The starting design was a nanobody of 117 residues, and it had no reliably predicted place on its target, a PemK/MazF family toxin of a type II toxin-antitoxin system from Euryarchaeota. All structures and binding outcomes here came from computation, and none was measured.

The target sequence: MPMGRYVSGDVVLASVRIGGTGEWKVRPAVVVTAGENGSLLVCPVSSKPPSDTPSVPLSIDDFARGGLDLFQESYVLTAYPFTVRPAGVVAKKGSLLPETVAAIRGAVPAAHQPRERRSRRRR

The starting nanobody: QVQLQESGGGLVQPGGSLRLSCAASGSISSIYDMGWYRQAPGKQREPVAISSSDGSLKYAEPVKGRFTISRDNAQNKVYLQMNSLKPEDTAVYYCWLFDGRTWHDSWGQGTQVTVSS

A model of the two together, with the target as the first chain:
Amino acid sequence: MPMGRYVSGDVVLASVRIGGTGEWKVRPAVVVTAGENGSLLVCPVSSKPPSDTPSVPLSIDDFARGGLDLFQESYVLTAYPFTVRPAGVVAKKGSLLPETVAAIRGAVPAAHQPRERRSRRRR
Amino acid sequence: QVQLQESGGGLVQPGGSLRLSCAASGSISSIYDMGWYRQAPGKQREPVAISSSDGSLKYAEPVKGRFTISRDNAQNKVYLQMNSLKPEDTAVYYCWLFDGRTWHDSWGQGTQVTVSS
Repeated sequence: MPMGRYVSGDVVLASVRIGGTGEWKVRPAVVVTAGENGSLLVCPVSSKPPSDTPSVPLSIDDFARGGLDLFQESYVLTAYPFTVRPAGVVAKKGSLLPETVAAIRGAVPAAHQPRERRSRRRR
Repeated sequence: QVQLQESGGGLVQPGGSLRLSCAASGSISSIYDMGWYRQAPGKQREPVAISSSDGSLKYAEPVKGRFTISRDNAQNKVYLQMNSLKPEDTAVYYCWLFDGRTWHDSWGQGTQVTVSS
């Protein structure tokens, strides 16, 4: 996989290892932030609603592009985002509408969000 | 749900070729992403070649130009043609499938490929 051009709101499949067990799984995830070093901050997507953690529901109506094979509600798990390198991305499944991305970003704890990714260039 | 069975592994000399085959149970759907991962001794499992549901093909950098993934939906199979094999290709190779309807992945049991000098 070449160094990809993934952006906030992309929905990807990524290869992850579950805990410390060593079992690999491919999980859908929403890109919350694409860092300048190529690292991607992502929130995993689950088909099961979580019982006691924050989530944002996701349906076909939230996709700007793609997502056509999503036929039931899914849940973006926003409490514990994690970092994926572009090489760990298996496939891109679509991208979300801006308002859905904003809702997801707003639900991610502030400790995981870049303070000012665009730096102070606004001055 | 979908069960996967690999075949075609074995012992081969450097520079040789093998063709891995993976048979899937049930009907193959065009919404499946399918592919091959491998795990060398003492290393983490890594992707090798992916045939995405949209028709695109992706290869890990070390295998580009040497390995070719293909699939035959009518026969419920996916293949990995491995040419110009090197000792570092020695691994257990796993067939993999992602079902876009259920958002689940499935893995085969693995087939050993050994490239010995």

Residues were numbered sequentially along each chain, without an antibody numbering scheme. Every mutation was in the nanobody, and each variant was built from and compared with the best design so far, the parent.

The first variant put arginine in place of Gly100, in CDR3, and predicted binding was reduced. A flexible loop position gained a long, positive side chain, but neither design had a dependable pose from which to read a reason.

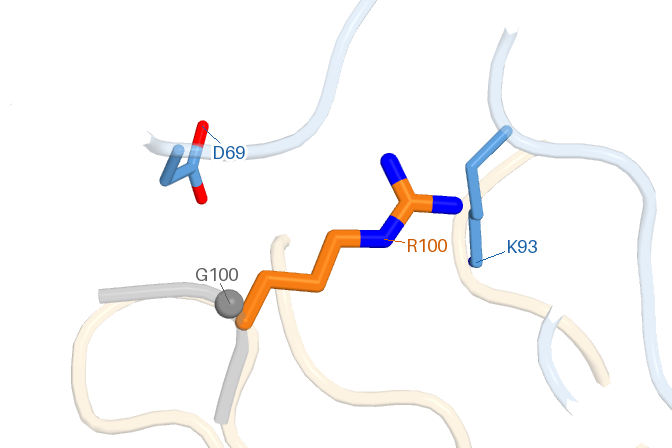
Arginine in place of Gly100, with the old side chain gray, the new one orange, and target Asp69 and Lys93 blue. Only one of the repeated predictions is pictured each time, with dashes for its possible hydrogen bonds; the text follows the consensus of the predictions, so the two can differ.

Lysine in place of Asp33, in CDR1, was predicted to impair binding. The charge reversal may have mattered, although the nanobody's placement remained too uncertain to name a partner.

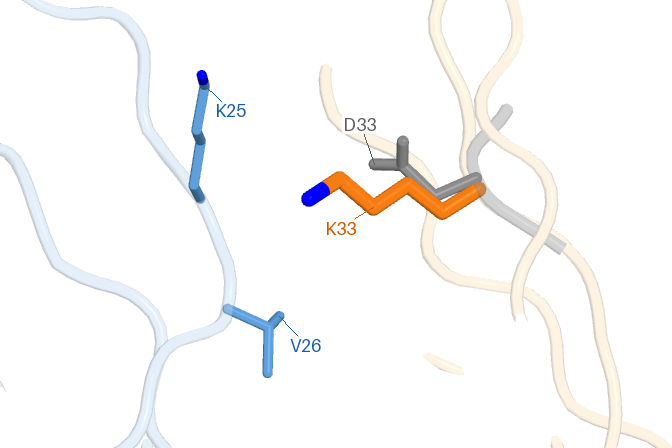
Lysine in place of Asp33, with target Lys25 and Val26, the old binder laid onto the new pose.

With threonine in place of Ser52 in CDR2, plus isoleucine in place of Arg101 and leucine in place of Asp105 in CDR3, the predicted effect was negative. Two charged side chains had become hydrophobic, and no trustworthy interface emerged.

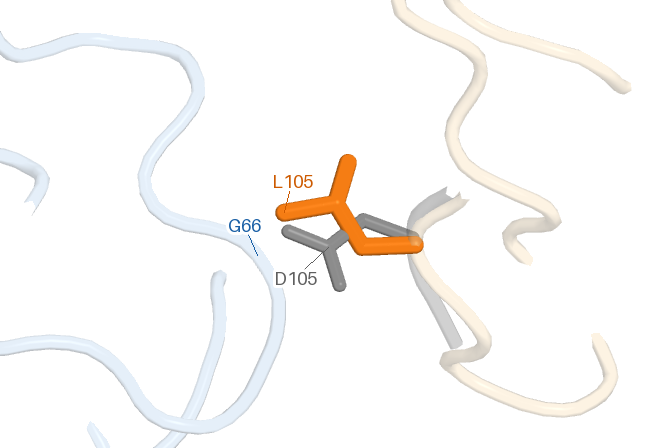
Leucine in place of Asp105, with target Gly66, the old binder laid onto the new pose.

Next came aspartate in place of Ile50 in CDR2, with isoleucine in place of Thr102 and phenylalanine in place of Asp105 in CDR3. Predicted binding was reduced, and again there were no credible contacts to explain it.

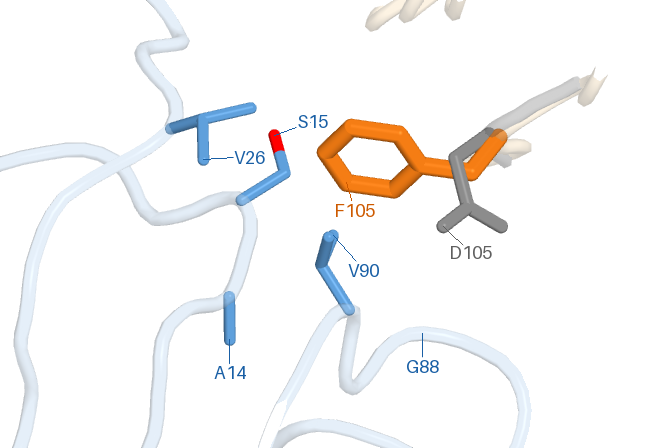
Phenylalanine in place of Asp105, with target Ser15, Val26 and Val90, the old binder laid onto the new pose.

Threonine in place of Ile50, leucine in place of Phe98 and aspartate in place of Gly100 were together predicted to impair binding. The pose was still undefined, and the starting design remained the parent.

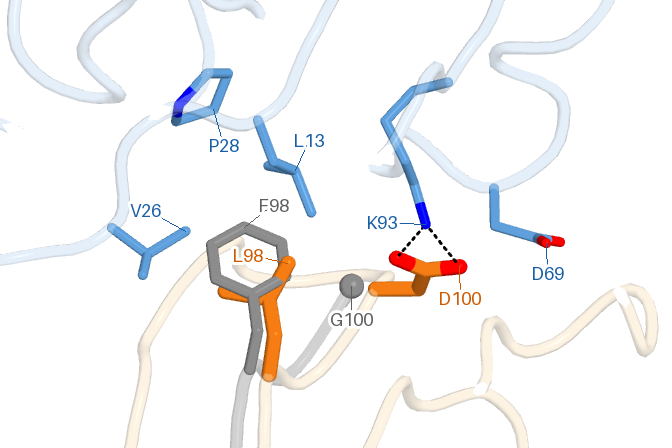
Leucine in place of Phe98 and aspartate in place of Gly100, with target Leu13, Pro28, Asp69 and Lys93.

With valine in place of Ile50, predicted binding was improved. The nanobody now took up a definite position, with Val50 resting against target Val90, a natural hydrophobic pairing. Without an earlier pose for comparison, the contacts could not say why removing one carbon helped. This variant became the parent.

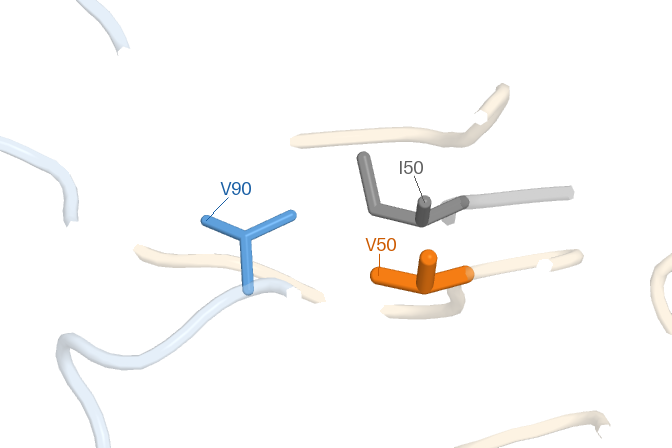
Valine in place of Ile50, with target Val90.

A variant then combined alanine in place of Ile31, threonine in place of Val50 and serine in place of Phe98, and the modelled interface deteriorated. In CDR1, Ile31 had only grazed target Asp69, and alanine made no consistent contact. Thr50 still met target Val90. Phe98 had covered target Leu13 and Pro28, whereas serine scarcely reached Leu13. The backbone of nanobody Trp103 gained a hydrogen bond to target Arg27, but framework Arg45 left target Trp24. Lost hydrophobic contact was a plausible cause, though no mutation was isolated.

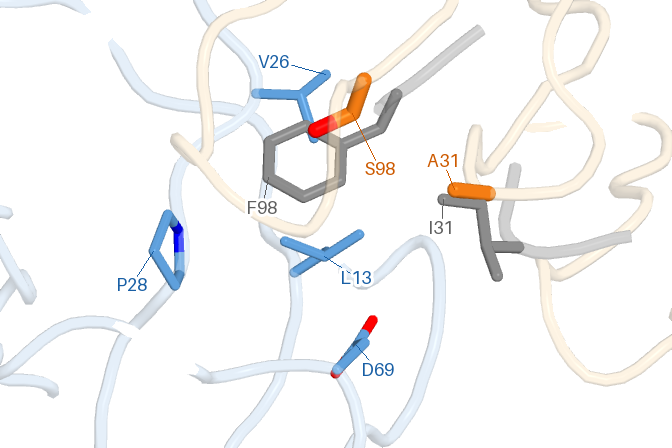
Serine in place of Phe98 and alanine in place of Ile31, with target Leu13, Val26, Pro28 and Asp69.

Threonine in place of Ser53, leucine in place of Lys58 and glutamate in place of Asp105 had a positive predicted effect. In CDR2, Thr53 kept serine's hydrogen bond to target Lys93 and added one to target Asp69. Lys58 had touched target Met3 and hydrogen-bonded to the target's Tyr6 and Val89 backbone; leucine instead lay against the nonpolar target Val90. Glu105 retained aspartate's hydrogen bond to the backbone of target Val26 and also nestled against that residue. Although nanobody Asp33 lost target Leu13 and framework Tyr37 lost target Ser15, all three mutations were carried forward.

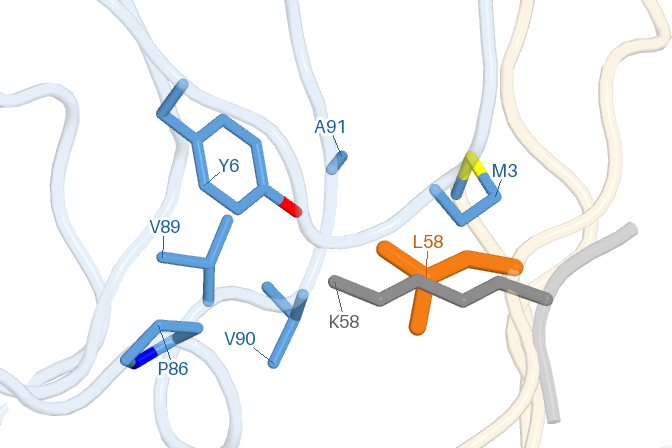
Leucine in place of Lys58, with target Met3, Tyr6, Val89 and Val90.

With serine in place of Thr53, lysine in place of Leu58 and leucine in place of Glu105, predicted binding was sharply reduced, and the pose became unreliable. Two mutations simply restored the previous parent, which had held a pose, so suspicion fell on Leu105. Its side chain could not replace the hydrogen bond to the backbone of target Val26.

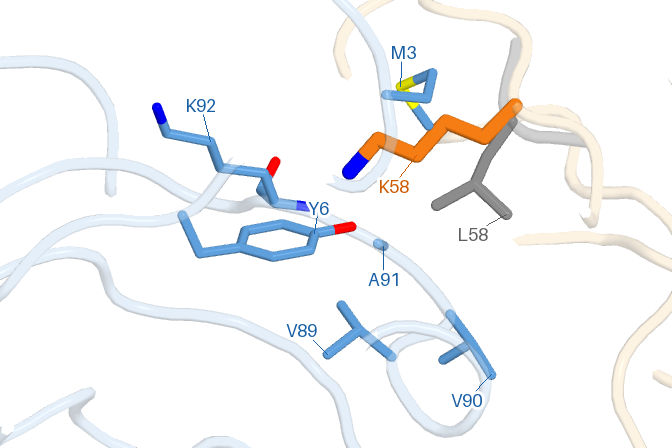
Lysine in place of Leu58, with target Met3, Tyr6 and Val90, the variant laid onto the parent's pose.

Asparagine in place of Asp33, tryptophan in place of Phe98 and aspartate in place of Glu105 were predicted to impair binding. The nanobody shifted. Asn33 touched target Leu13 but offered target Lys93 a hydrogen bond where there had been a salt bridge. Trp98 kept target Leu13 and exchanged Val26 for Pro28, while Asp105 left target Val26 for a salt bridge with Arg27. The framework gained contacts with target Glu23, Trp24 and Val26, but nanobody Thr53 lost target Lys93, and nanobody Trp96 lost target Val90. Weaker pairing with that lysine may have contributed.

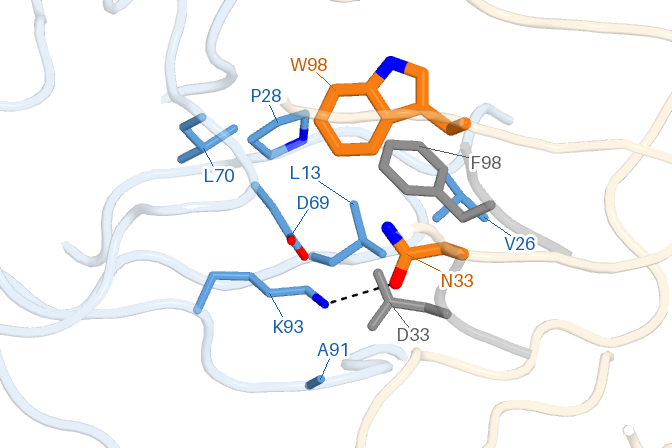
Tryptophan in place of Phe98 and asparagine in place of Asp33, with target Leu13, Pro28, Asp69 and Lys93.

On its own, aspartate in place of Glu105 had a negative predicted effect. The shorter acid kept the hydrogen bond to the backbone of target Val26 but no longer fitted against that residue. New contacts from framework Tyr37 to target Val26, and from framework Pro47 to target Gly88, did not compensate. Since the charge was the same, reach seemed to matter.

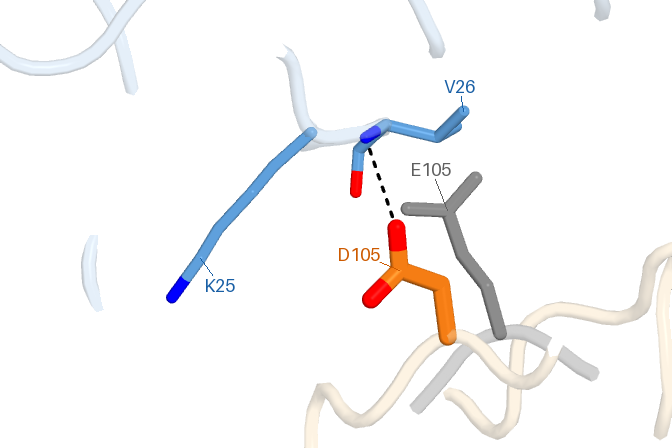
Aspartate in place of Glu105, with target Lys25 and Val26.

Leucine in place of Ser52 greatly reduced predicted binding. Serine had merely brushed target Ala91, yet with leucine there was no dependable pose. So faint a contact did not explain the loss; perhaps the larger side chain lacked room.

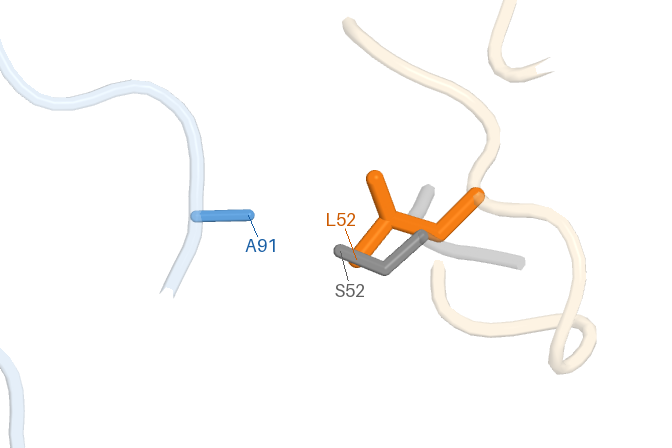
Leucine in place of Ser52, with target Ala91.

With methionine in place of Phe98, the modelled interface improved greatly. The ring had lain against target Leu13 and Val26, while methionine met target Pro28 in a shifted pose. Nanobody Asp33 regained target Leu13, and framework Tyr37 reached target Lys25 and hydrogen-bonded to the target's Val26 backbone. In CDR3, Trp96 gave up target Val90, and Trp103 gave up target Ser46 and Ser47. A flexible, unbranched hydrophobic chain probably let the whole surface settle better. This variant became the parent.

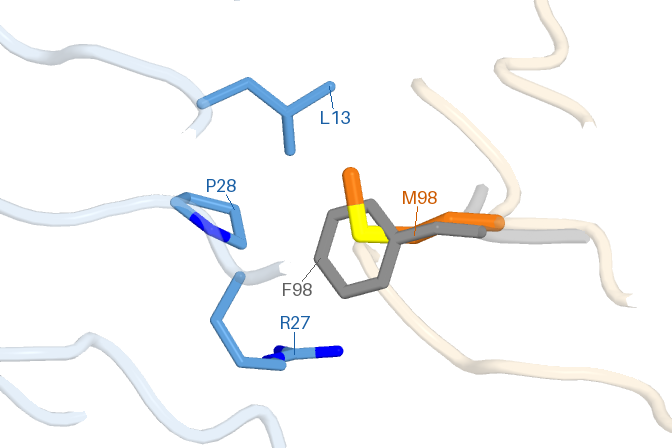
Methionine in place of Phe98, with target Leu13, Arg27 and Pro28, the old binder laid onto the new pose.

Alanine in place of Glu105 was predicted to impair binding severely. In this parent, glutamate formed salt bridges with target Lys25 and Arg27. Alanine could make neither, and the nanobody lost its defined placement, suggesting that the acid was an anchor.

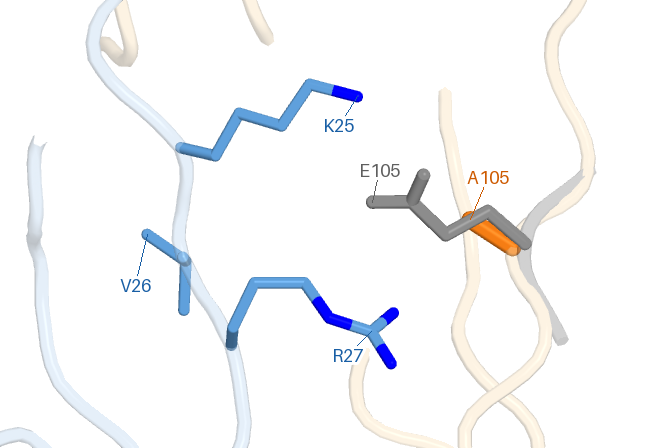
Alanine in place of Glu105, with target Lys25, Val26 and Arg27, the variant laid onto the parent's pose.

For glycine in place of Ser52, proline in place of Gly100 and lysine in place of Arg101, the predicted effect was negative. Gly52 lost serine's hydrogen bond to target Lys93 and only skimmed target Val90 and Ala91. Position 100 traded faint contact with target Leu68 and Asp69 for faint contact with Lys93, and Lys101 stayed against target Asp69 as arginine had. Nanobody Tyr37 lost target Lys25, while nanobody Trp103 lost its backbone hydrogen bond to target Arg27 and its contact with the target's Leu58. Altered loop flexibility may have disturbed these contacts.

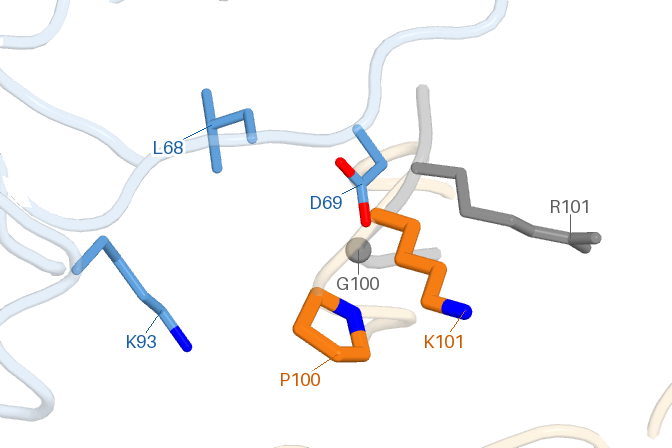
Lysine in place of Arg101 and proline in place of Gly100, with target Leu68, Asp69 and Lys93.

Isoleucine in place of Val50, asparagine in place of Gly100 and serine in place of His104 were predicted to improve binding. Ile50 met target Val26 and Val90 just as valine had. Where glycine had hardly touched the target, Asn100 hydrogen-bonded to target Lys93, while nanobody Ser52 and Thr53 lost their bonds to it. In CDR3, Ser104 kept only a trace of histidine's contact with target Ser47. The new hydrogen bond was an appealing explanation, but the credit could not be divided. All three mutations were kept.

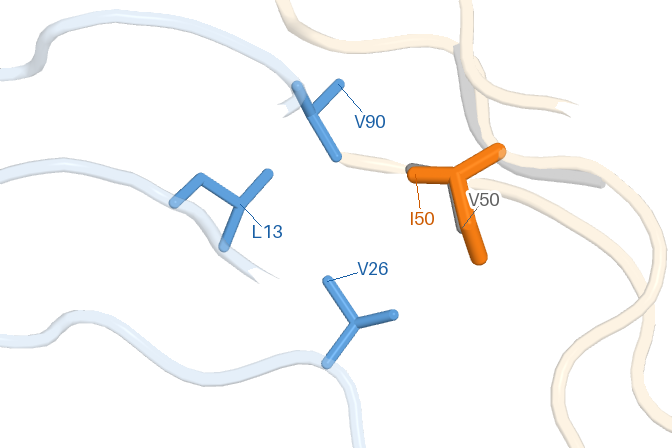
Isoleucine in place of Val50, with target Leu13, Val26 and Val90.

With tyrosine in place of Asp33, the modelled interface deteriorated markedly. The ring kept contact with target Leu13 and reached target Val90, but the salt bridge to target Lys93 disappeared. Nanobody Glu46 and Ser56 gained contacts, while nanobody Pro47, Ile50 and Met98 lost target Lys25, Val90 and Pro28, respectively. Both the missing charge and the added bulk probably hurt.

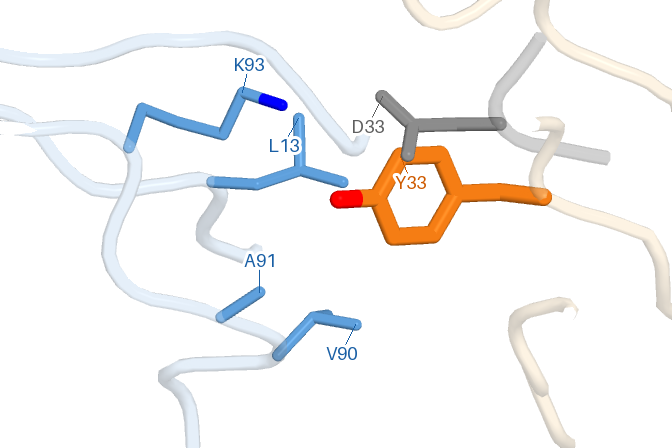
Tyrosine in place of Asp33, with target Leu13, Val90, Ala91 and Lys93.

Threonine in place of the nanobody's Leu58 reduced predicted binding. Leucine had spanned target Gly88 and Val90, whereas threonine reached only Val90, and framework Pro47 lost target Lys25. The shorter, more polar side chain apparently covered this patch less well.

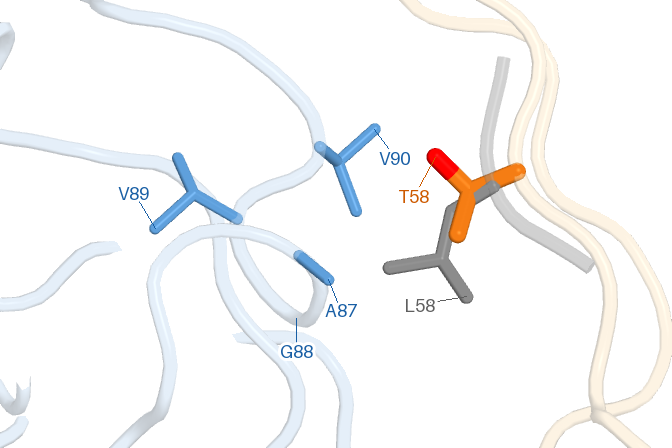
Threonine in place of Leu58, with target Ala87, Gly88, Val89 and Val90.

The best design overall was therefore the variant that brought in Ile50, Asn100 and Ser104. Its predicted binding was greatly improved over the start, and its interface was modelled with confidence. It differed from the start at Thr53, Leu58, Met98, Asn100, Ser104 and Glu105, position 50 having returned to isoleucine.

Its sequence: QVQLQESGGGLVQPGGSLRLSCAASGSISSIYDMGWYRQAPGKQREPVAISSTDGSLLYAEPVKGRFTISRDNAQNKVYLQMNSLKPEDTAVYYCWLMDNRTWSESWGQGTQVTVSS

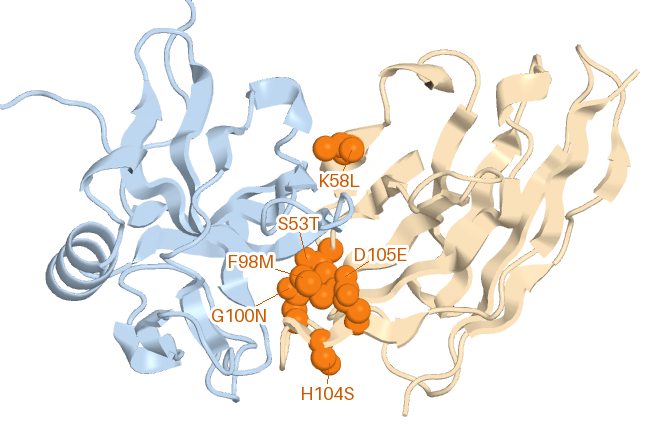
The whole final complex, with the target pale blue, the nanobody pale orange, and side chains that differ from the start as orange spheres.

What the predictions favored against this target was a hydrophobic center flanked by acids. On the nanobody, that meant methionine at 98 for target Leu13 and Pro28, valine or isoleucine at 50 for target Val26 and Val90, and leucine at 58 for target Gly88 and Val90. Aspartate at 33 paired with target Lys93, which also hydrogen-bonded to nanobody Asn100, and glutamate at 105 paired with target Lys25.

Much of the modelled interface rested on residues retained from the start. In CDR3, Trp103 lay among target Pro28, Val45, Leu58, Phe63, Leu70 and Ser74, the nanobody's Arg101 and Thr102 met target Phe71, and its Trp96 met target Val26. Framework Tyr37, Gln44, Arg45 and Pro47 engaged the target stretch from Thr21 to Val26.

The predictions argued against removing the acid at nanobody position 33 or 105, shortening the side chain at 58 or 105, putting bulk at 52, placing arginine at 100, or keeping an aromatic ring at 98, where they preferred the flexible methionine.